Q: The target is the toprim domain-containing protein from Enterobacterales, and the binder is a 68-residue minibinder. Every structure and every binding outcome discussed here comes from computation, not from measurement.

Target sequence: FDKQTVVVCEGAFDVMGVKRAIFDEETLRDYVEPIGTFGMHLSGNTTQDAEDQLGAFLTLKARGLRNVIMMWDSEKQAIRNTMAAARRLTSIGLNVKVACLGEEGLDPGDATPEQIIKAYYRAKPYTKQLELQSKVLGIKAL
Starting binder sequence: SIREERKGVVKEVLKMLEERGVTEPEEVLELMIELYAEENGGVEELRKMSDEEFEELVEEQWKKFFGQ

Predicted complex (target, then binder):
């Protein structure tokens, strides 16, 4: 692993969608890597699962990872999971941003490349304020 | 925790948040408290507040982050 920036998705089809969009984007294709959680529960479903998954990101950080773009789907439960994961990744010193695909329920696997690239560049830094706003306003906070 | 130290007024605030449509009122209140503490010198300023001042804090945070 040799890139400083990842886009974190939930599933394999999401990763494929982001990979396709990044491949066509000259400014990103050599600098950004899409990765899937593939059952990694950064949201902290249990304390043990959260610690194991955080350990994987600590390993990536030791190999040069600096920036994380969270690109999960735009429905309410996914937004809650995204914010929990973003908080945990921020706590270990990664620069975390939260991306919004712009439509309720859209995921990266279903989004167009243009929607994905727009979400990438418009991603907002994780803050407690953003998390608070998302819990009340949902997708509108993004 | 501020939540444990102020059980009576916390119950009233959680009910108000639920009435405003908040589905996770406890998590929202905890974030409001954390944000206030970060801006105002930590939790010690919160412990000095009267119950009325605490309710005003929550209302101010609501207006600040969710509009008018």
């Amino acid at each position: 692993f040799d890139k400083q920036t990842v886009v974190v998705c939930e599933g394999a089809f999401d990763v494929m969608g982001v990979k396709r969009a990044i491949f066509d984007e000259e400014t990103l294709r050599d600098y950004v890597e899409p990765i899937g959680t593939f059952g990694m529960h950064l949201s902290g479903n249990t304390t043990q699962d959260a610690e194991d998954q955080l350990g994987a990101f600590l390993t990536l950080k030791a190999r040069g990872l600096r920036n994380v773009i969270m690109m999960w789907d735009s429905e309410k439960q996914a937004i809650r999971n995204t914010m929990a994961a973003a908080r945990r990744l921020t706590s270990i010193g990664l620069n975390v941003k939260v991306a919004c695909l712009g439509e309720e329920g859209l995921d990266p696997g279903d989004a167009t490349p243009e929607q994905i690239i727009k979400a990438y560049y418009r991603a907002k830094p994780y803050t407690k304020q953003l998390e608070l706003q998302s819990k009340v306003l949902g997708i509108k906070a993004l | 925790s501020i939540r444990e130290e102020r059980k009576g007024v916390v119950k009233e605030v959680l009910k108000m948040l639920e009435e405003r449509g908040v589905t996770e009122p406890e998590e929202v209140l905890e974030l409001m408290i954390e944000l206030y503490a970060e801006e105002n010198g930590g939790v010690e300023e919160l412990r000095k507040m009267s119950d009325e001042e605490f309710e005003e804090l929550v209302e101010e945070q609501w207006k600040k982050f969710f509009g008018q």

The starting binder is the first working design. Characterise the binding outcome of V22I/V28L/M32P, one change in a loop and two in helix 2.

A: Strongly impaired binding is predicted. In the working design, the binder's Val28 packs against target Leu132, Lys135 and Val136, Met32 rests on Leu132, and Val22 only grazes Val136. The triple variant gives no reliable docked arrangement, so its new contacts cannot be read. Proline tends to break a helix, which may be why helix 2 no longer presents this surface, but the substitutions are not separated. The starting binder remains the working design.

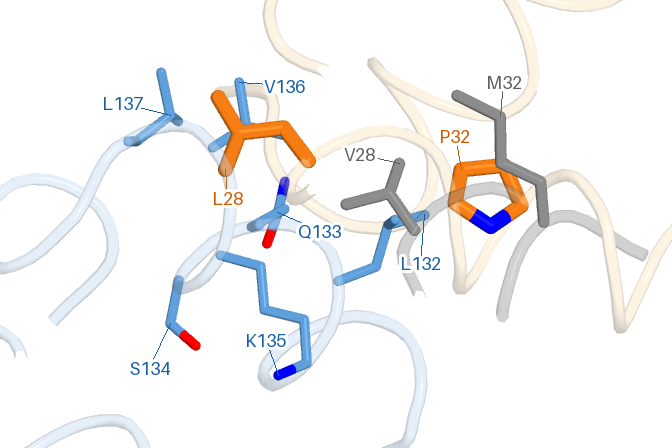
V28L and M32P laid onto the earlier design's pose near target Leu132, Lys135 and Val136, with old side chains gray, new ones orange and target residues blue. Throughout, dashed lines are the polar contacts of just the one model drawn; some don't hold up in repeat predictions, and the text doesn't count them.

Q: Does L31F/E34S, both in helix 2, weaken or strengthen the binder's predicted grip on the target?

A: It weakens it, by prediction. Leu31 of the binder packs on target Glu131, Leu132 and Lys135, while Glu34 forms a salt bridge with target Lys128. With both residues replaced, the model does not settle on a trustworthy pose. Serine has no charge to offer Lys128, a plausible part of the loss, though the bulkier Phe31 could equally contribute. The working design is unchanged.

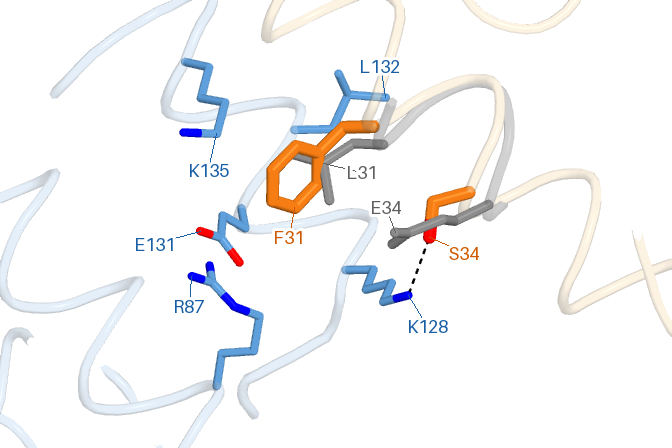
L31F and E34S beside target Lys128, Glu131, Leu132 and Lys135.

Q: Tell me whether L35F/F66Y affects how the binder binds the target. The first is in helix 2, the second in helix 4.

A: It seems to: binding is predicted to weaken greatly. Before the change, the binder's Leu35 packs on target Lys128, Gln129 and Leu132, and Phe66 covers Leu132, Gln133, Val136 and Leu137. Afterwards the binder's placement is too uncertain to interpret. Tyrosine brings a polar hydroxyl to a largely greasy patch, and phenylalanine adds bulk at 35; either might be at fault. Neither substitution is kept.

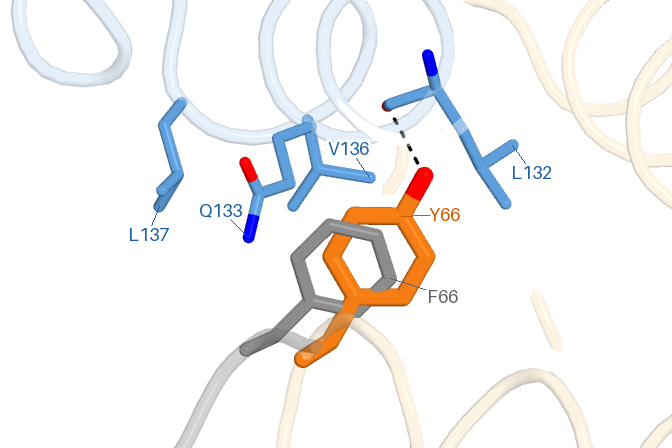
F66Y beside target Leu132, Gln133, Val136 and Leu137.

Q: Is L35I/F65Y, again pairing helix 2 with helix 4, expected to increase the affinity of the binder for the target?

A: Yes, a large increase is expected. Ile35 packs on the same target residues as Leu35 did: Lys128, Gln129 and Leu132. Phe65 packed on Gln129 and Leu132 while its backbone hydrogen-bonded to Gln133; Tyr65 packs on all of these residues, but that backbone bond is no longer seen. Tyrosine, both aromatic and polar, may suit a mix of leucine and glutamines. The pair cannot be credited individually. Both substitutions are carried forward in the new working design.

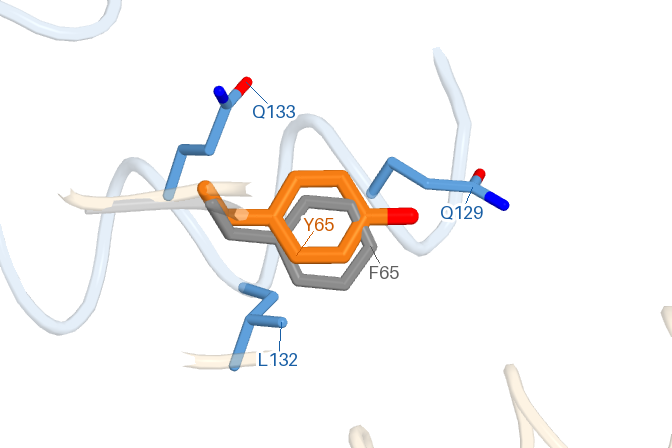
F65Y beside target Gln129, Leu132 and Gln133.

Q: Characterise the binding outcome of R6K/E38D/M49L, in helix 1, helix 2 and a loop respectively.

A: Improved binding is predicted. Of these positions, only 38 steadily meets the target. There, Glu38 both packs on target Lys128 and forms a salt bridge with it; the shorter Asp38 keeps the salt bridge but not the packing. Positions 6 and 49 have no steady target contact before or after. The contacts therefore do not explain the gain, and it belongs to the set as a whole. All three substitutions join the working design.

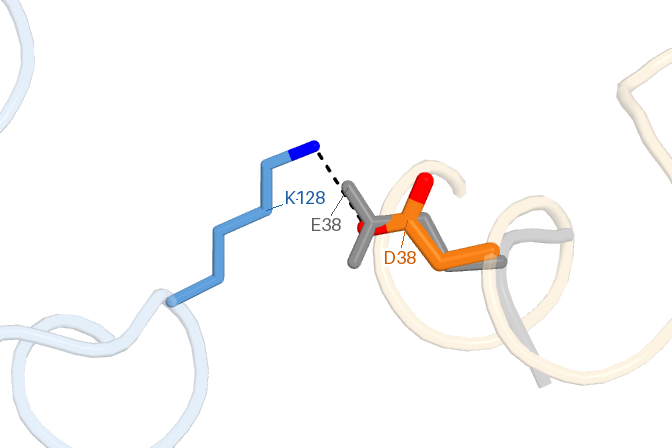
E38D beside target Lys128.

Q: Does T23A/D38E/E39Q, a loop change followed by two in helix 2, weaken or strengthen the predicted grip?

A: Neither; the predicted grip is essentially unchanged. Glu38 regains its packing on target Lys128 and keeps the salt bridge that Asp38 already made. Thr23's faint touch on Lys76 disappears with alanine, and position 39 just brushes Gln129 either way. Both acids can satisfy the positive charge of Lys128, which may be why the exchange matters little here. The working design stays as it was, with Asp38.

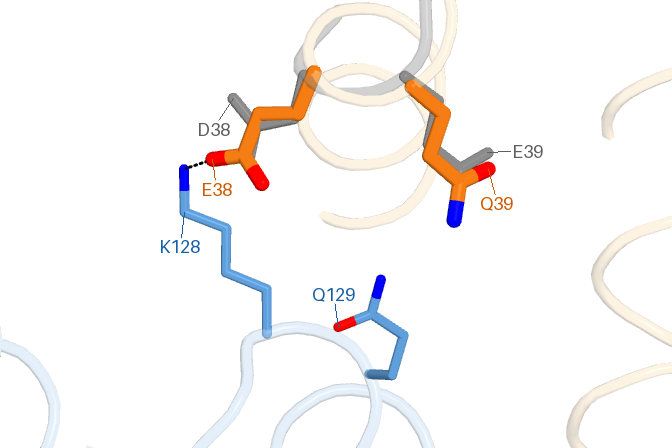
D38E and E39Q beside target Lys128 and Gln129.

Q: Tell me whether I35L, on its own in helix 2, affects how the binder binds the target.

A: It seems to: binding is predicted to weaken. Leu35 packs on the same target residues as Ile35, namely Lys128, Gln129 and Leu132. The recorded difference is elsewhere, where the binder's Tyr65 no longer packs on Gln133. Isoleucine and leucine are equally greasy but differently branched, so side-chain shape may matter here. As a single change, this isolates a predicted preference for isoleucine in this design, and Ile35 stays.

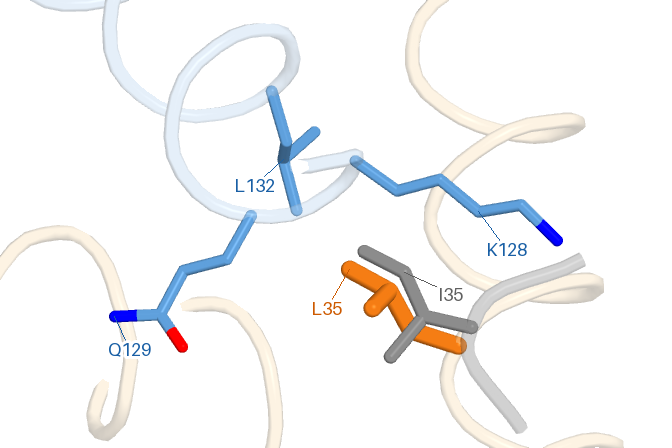
I35L beside target Lys128, Gln129 and Leu132.

Q: Is V22A/V28R, in the loop and in helix 2, expected to increase the affinity of the binder for the target?

A: No; a large decrease is expected. Val28 currently packs on target Leu132 and Lys135, and Val22 lightly touches Val136. The variant yields no dependable pose. Arginine would bring a positive charge towards the positively charged Lys135 and a polar group towards Leu132, a likely mismatch. Still, V22A came with it, so the blame cannot be assigned with certainty. The working design is retained.

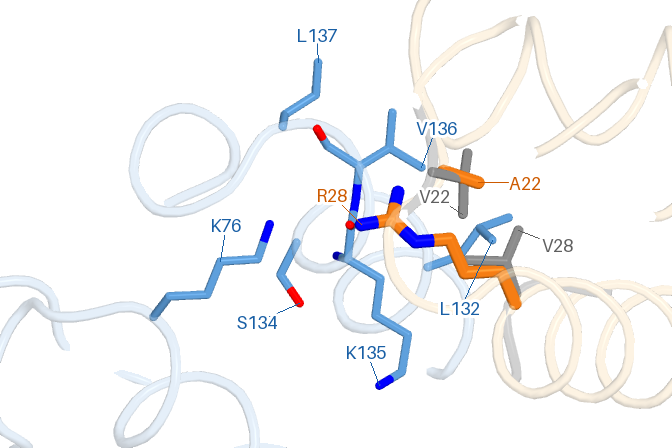
V22A and V28R laid onto the earlier design's pose near target Leu132, Lys135 and Val136.

Q: Characterise the binding outcome of F66I, a single substitution in helix 4.

A: Improved binding is predicted, even though the residue itself touches less. Phe66 spread over target Leu132, Gln133, Val136 and Leu137, whereas Ile66 packs only on Val136. Meanwhile the binder's Val28 gains packing on Val136, and Tyr65 loses its packing on Gln133. Perhaps the smaller side chain leaves Val28 room to reach Val136. Here the credit is clear, since nothing else changed. F66I enters the working design.

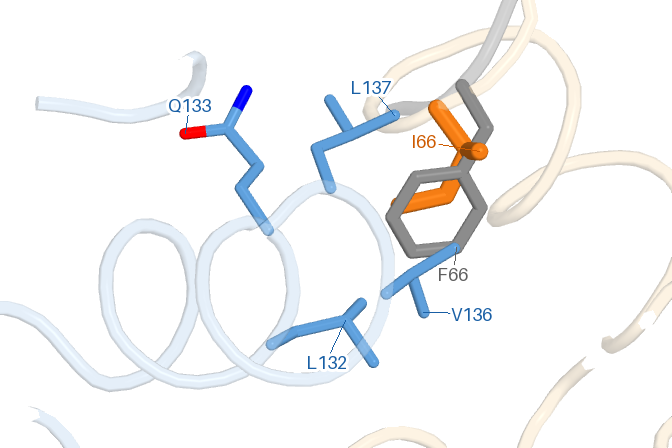
F66I beside target Leu132, Gln133, Val136 and Leu137.

Q: Does E27W/Y65N, in helices 2 and 4, weaken or strengthen the predicted grip?

A: It weakens it, according to the model. Glu27 packs on target Lys135 and forms a salt bridge with it; Trp27 keeps the packing but has no charge for the bridge. Asn65 still packs on Gln129 and Leu132, and its backbone still hydrogen-bonds to Gln133, just as Tyr65 does. The lost charge pairing is the more visible difference, though the aromatic ring lost at 65 may also count. Both original residues stay.

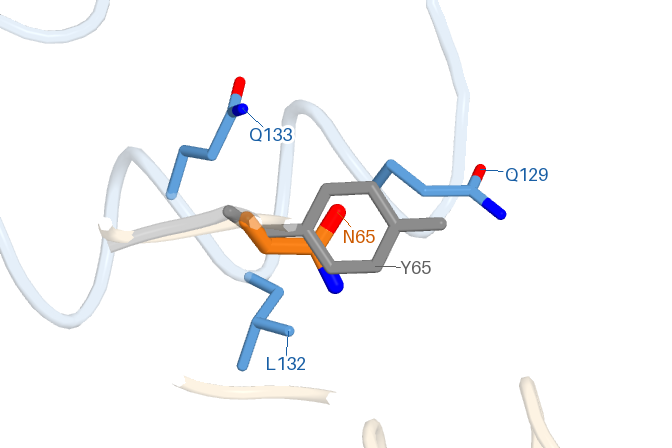
Y65N beside target Gln129, Leu132 and Gln133.

Q: Tell me whether V22A/I35D, in the loop and in helix 2, affects how the binder binds the target.

A: It seems to: binding is predicted to weaken greatly. Ile35 packs on target Lys128, Gln129 and Leu132, and Val22 barely reaches Val136. With the pair in place, no pose is clear enough to show what Asp35 would contact. An acid might be drawn to Lys128, but its charge suits Leu132 poorly, a probable cost. The two changes are not tested apart, and neither is adopted.

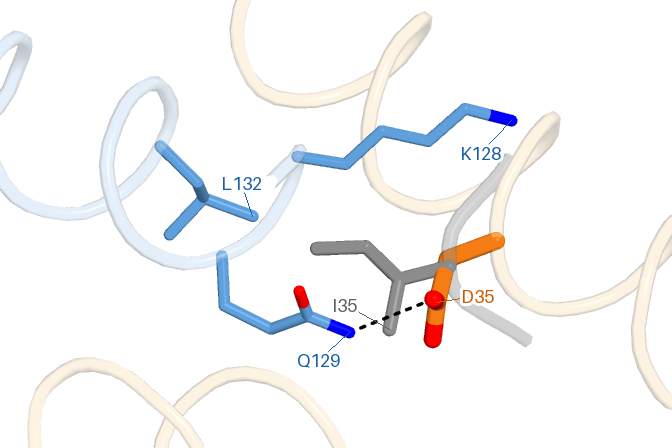
I35D beside target Lys128, Gln129 and Leu132.

Q: Is E4R/T23E/L46V, in helix 1, a loop and helix 3, expected to increase the affinity of the binder for the target?

A: No; no real change is expected. Thr23 has no steady contact in the working design, while Glu23 forms salt bridges with target Lys76 and Arg80. The binder's Leu31 also gains packing on Lys128. Positions 4 and 46 do not steadily meet the target in either version. Since Glu24 already pairs with Arg80, a neighbouring acid may add little. The working design is left alone.

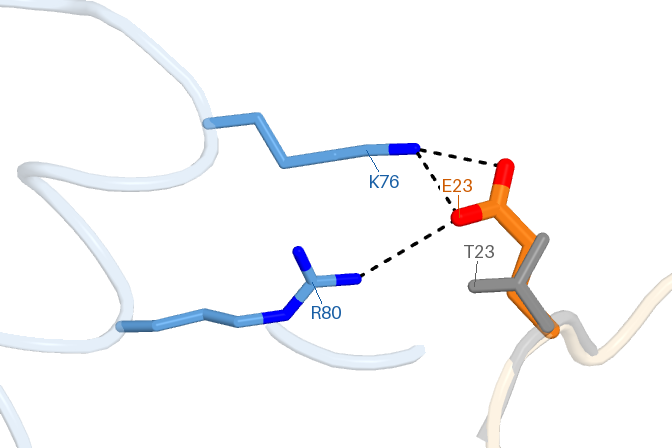
T23E beside target Lys76 and Arg80.

Q: Characterise the binding outcome of L31Y, alone in helix 2.

A: Severely impaired binding is predicted. Tyr31 keeps Leu31's packing on target Glu131, Leu132 and Lys135, and even adds hydrogen bonds to Arg87 and Glu131. Around it, however, the binder's Glu24 loses its salt bridge with Lys135, and Val28 stops packing on that lysine. The larger side chain may push its neighbours out of place, at a cost the new bonds do not repay. Leu31 stays.

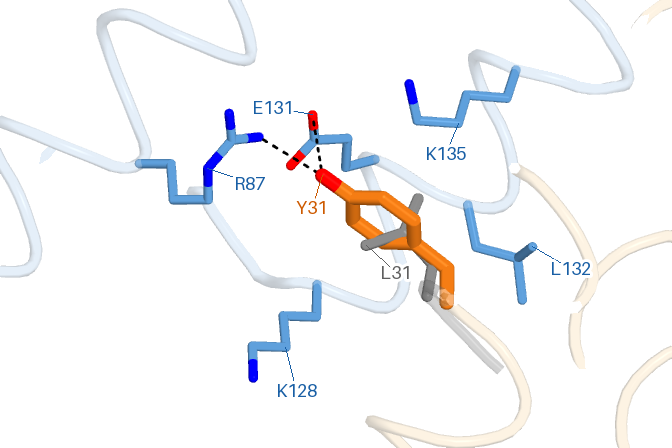
L31Y beside target Arg87, Glu131, Leu132 and Lys135.

Q: Does I35N, alone in helix 2, weaken or strengthen the predicted grip?

A: It weakens it greatly, by prediction. Asn35 hydrogen-bonds to target Gln129 and packs on it, but gives up the packing on Lys128 and Leu132 that Ile35 provides. A polar side chain is a poor partner for Leu132, and one hydrogen bond apparently does not compensate. Ile35 remains in the working design.

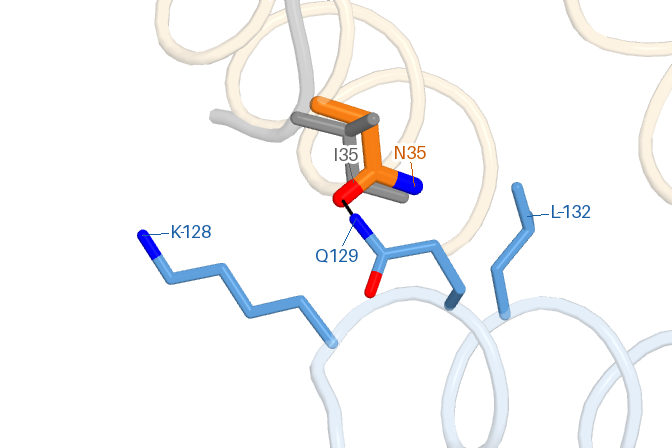
I35N beside target Lys128, Gln129 and Leu132.

Q: Tell me whether I35F, another single change at that position, affects how the binder binds the target.

A: It seems to: much weaker binding is predicted. Phe35 is greasy and still packs on target Lys128 and Leu132, but no longer on Gln129. Elsewhere, the binder's Ile66 gains packing on Leu132, while Glu24 loses its salt bridge with Lys135. The ring is probably too bulky for this spot. Ile35 is kept again.

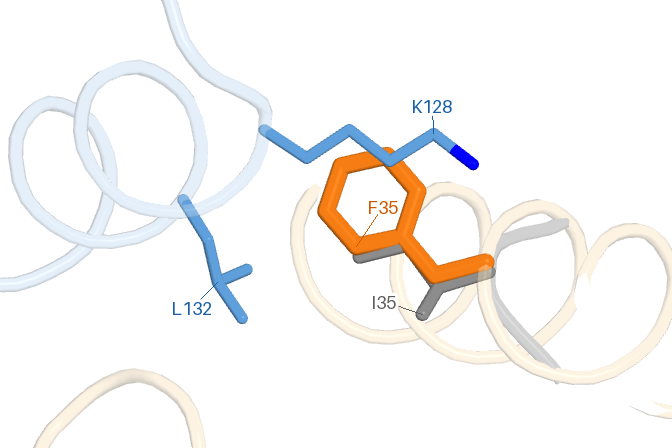
I35F beside target Lys128 and Leu132, with the old binder laid onto the new pose.

Q: Is E24M/V28L/D38L, a loop change and two in helix 2, expected to increase the affinity of the binder for the target?

A: No; a large decrease is expected. Glu24 packs on target Arg80 and forms salt bridges with Arg80 and Lys135, Asp38 forms one with Lys128, and Val28 packs on Leu132, Lys135 and Val136. The variant's pose is too doubtful to reveal replacement contacts. Removing two acids that face basic residues is a reasonable explanation, but the share of V28L is unknown. None of the three is adopted.

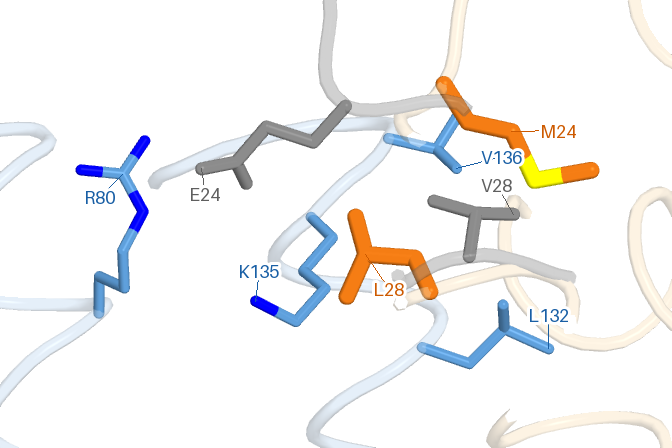
E24M and V28L laid onto the earlier design's pose near target Arg80, Leu132, Lys135 and Val136.

Q: Characterise the binding outcome of I66Y, alone in helix 4.

A: Severely impaired binding is predicted. Tyr66 packs on target Leu132 and Val136, and its side chain hydrogen-bonds to the backbone of Leu132, so locally it gains contacts over Ile66, which packs on Val136 alone. But the binder's Val28 and Trp62 both lose their packing on Val136. The larger, more polar side chain may be displacing them. Ile66 stays.

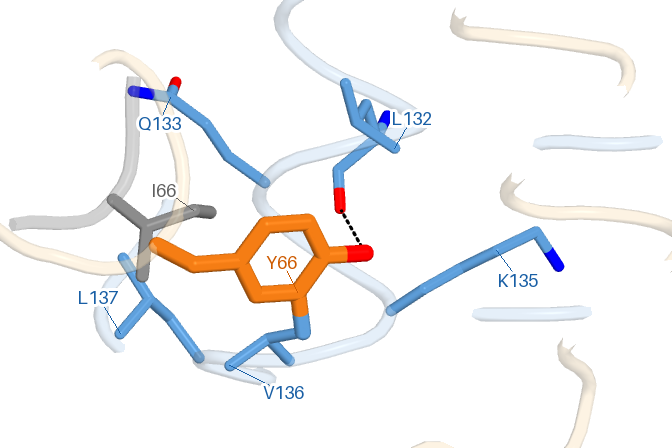
I66Y beside target Leu132, Val136 and Leu137.

Q: Does E27M/D38R, both in helix 2, weaken or strengthen the predicted grip?

A: It weakens it greatly, the model suggests. Met27 still packs on target Lys135 but cannot form Glu27's salt bridge. Arg38 makes no steady contact, where Asp38 pairs with Lys128. Losing both attractions, and placing a positive charge near Lys128, plausibly explains the result, though not how much each change contributes. The working design stands.

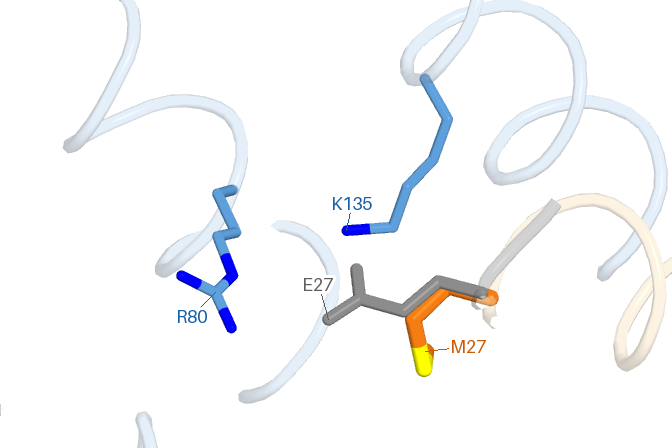
E27M beside target Arg80 and Lys135.

Q: Which design is the best overall, and how does it compare with the starting binder?

A: The best is the working design that F66I produced. It carries R6K, L35I, E38D, M49L, F65Y and F66I, and is predicted to bind far better than the starting binder, with a confidently modelled interface.

Final binder sequence: SIREEKKGVVKEVLKMLEERGVTEPEEVLELMIEIYADENGGVEELRKLSDEEFEELVEEQWKKYIGQ

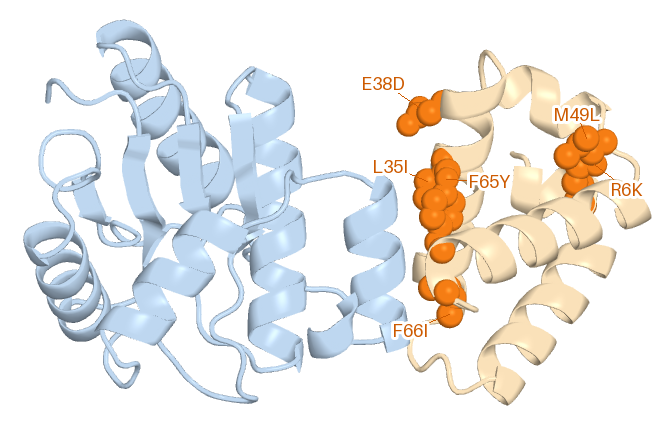
The whole final complex, target pale blue and binder pale orange, with the side chains that differ from the start shown as orange spheres.

Q: What, then, does this target want from a binder?

A: The predictions favor a greasy strip flanked by acids. The strip, formed by the binder's Val28, Leu31, Met32, Ile35, Trp62 and Ile66, lies along target Leu132 and Val136 and their neighbours. Position 35 gives the firmest lesson: isoleucine is favored over leucine, while phenylalanine and asparagine alone are far worse, and aspartate fails in a pair. At 66, isoleucine is favored over phenylalanine, and tyrosine is strongly disfavored. At 31, leucine is favored over tyrosine.

The acids answer the target's basic residues: Glu24 faces Arg80 and Lys135, Glu27 faces Lys135, and Asp38 faces Lys128. Variants that lose these charges are predicted to be worse, but always alongside other changes, so the cost of each is unsettled. At 38, aspartate and glutamate look interchangeable. Position 65 appears to suit tyrosine, packing on Gln129 and Leu132, though it too was changed only in company. Val28 is best left alone on present evidence, again without an isolated test, and Trp62 was never varied.

What to avoid is bulk or polarity forced into the strip, positive charge facing the target's lysines, and proline within helix 2, the last resting on one combined variant. An added contact is no guarantee either: Tyr31 and Tyr66 both gain hydrogen bonds, yet are predicted to bind far worse as neighbouring contacts fall away.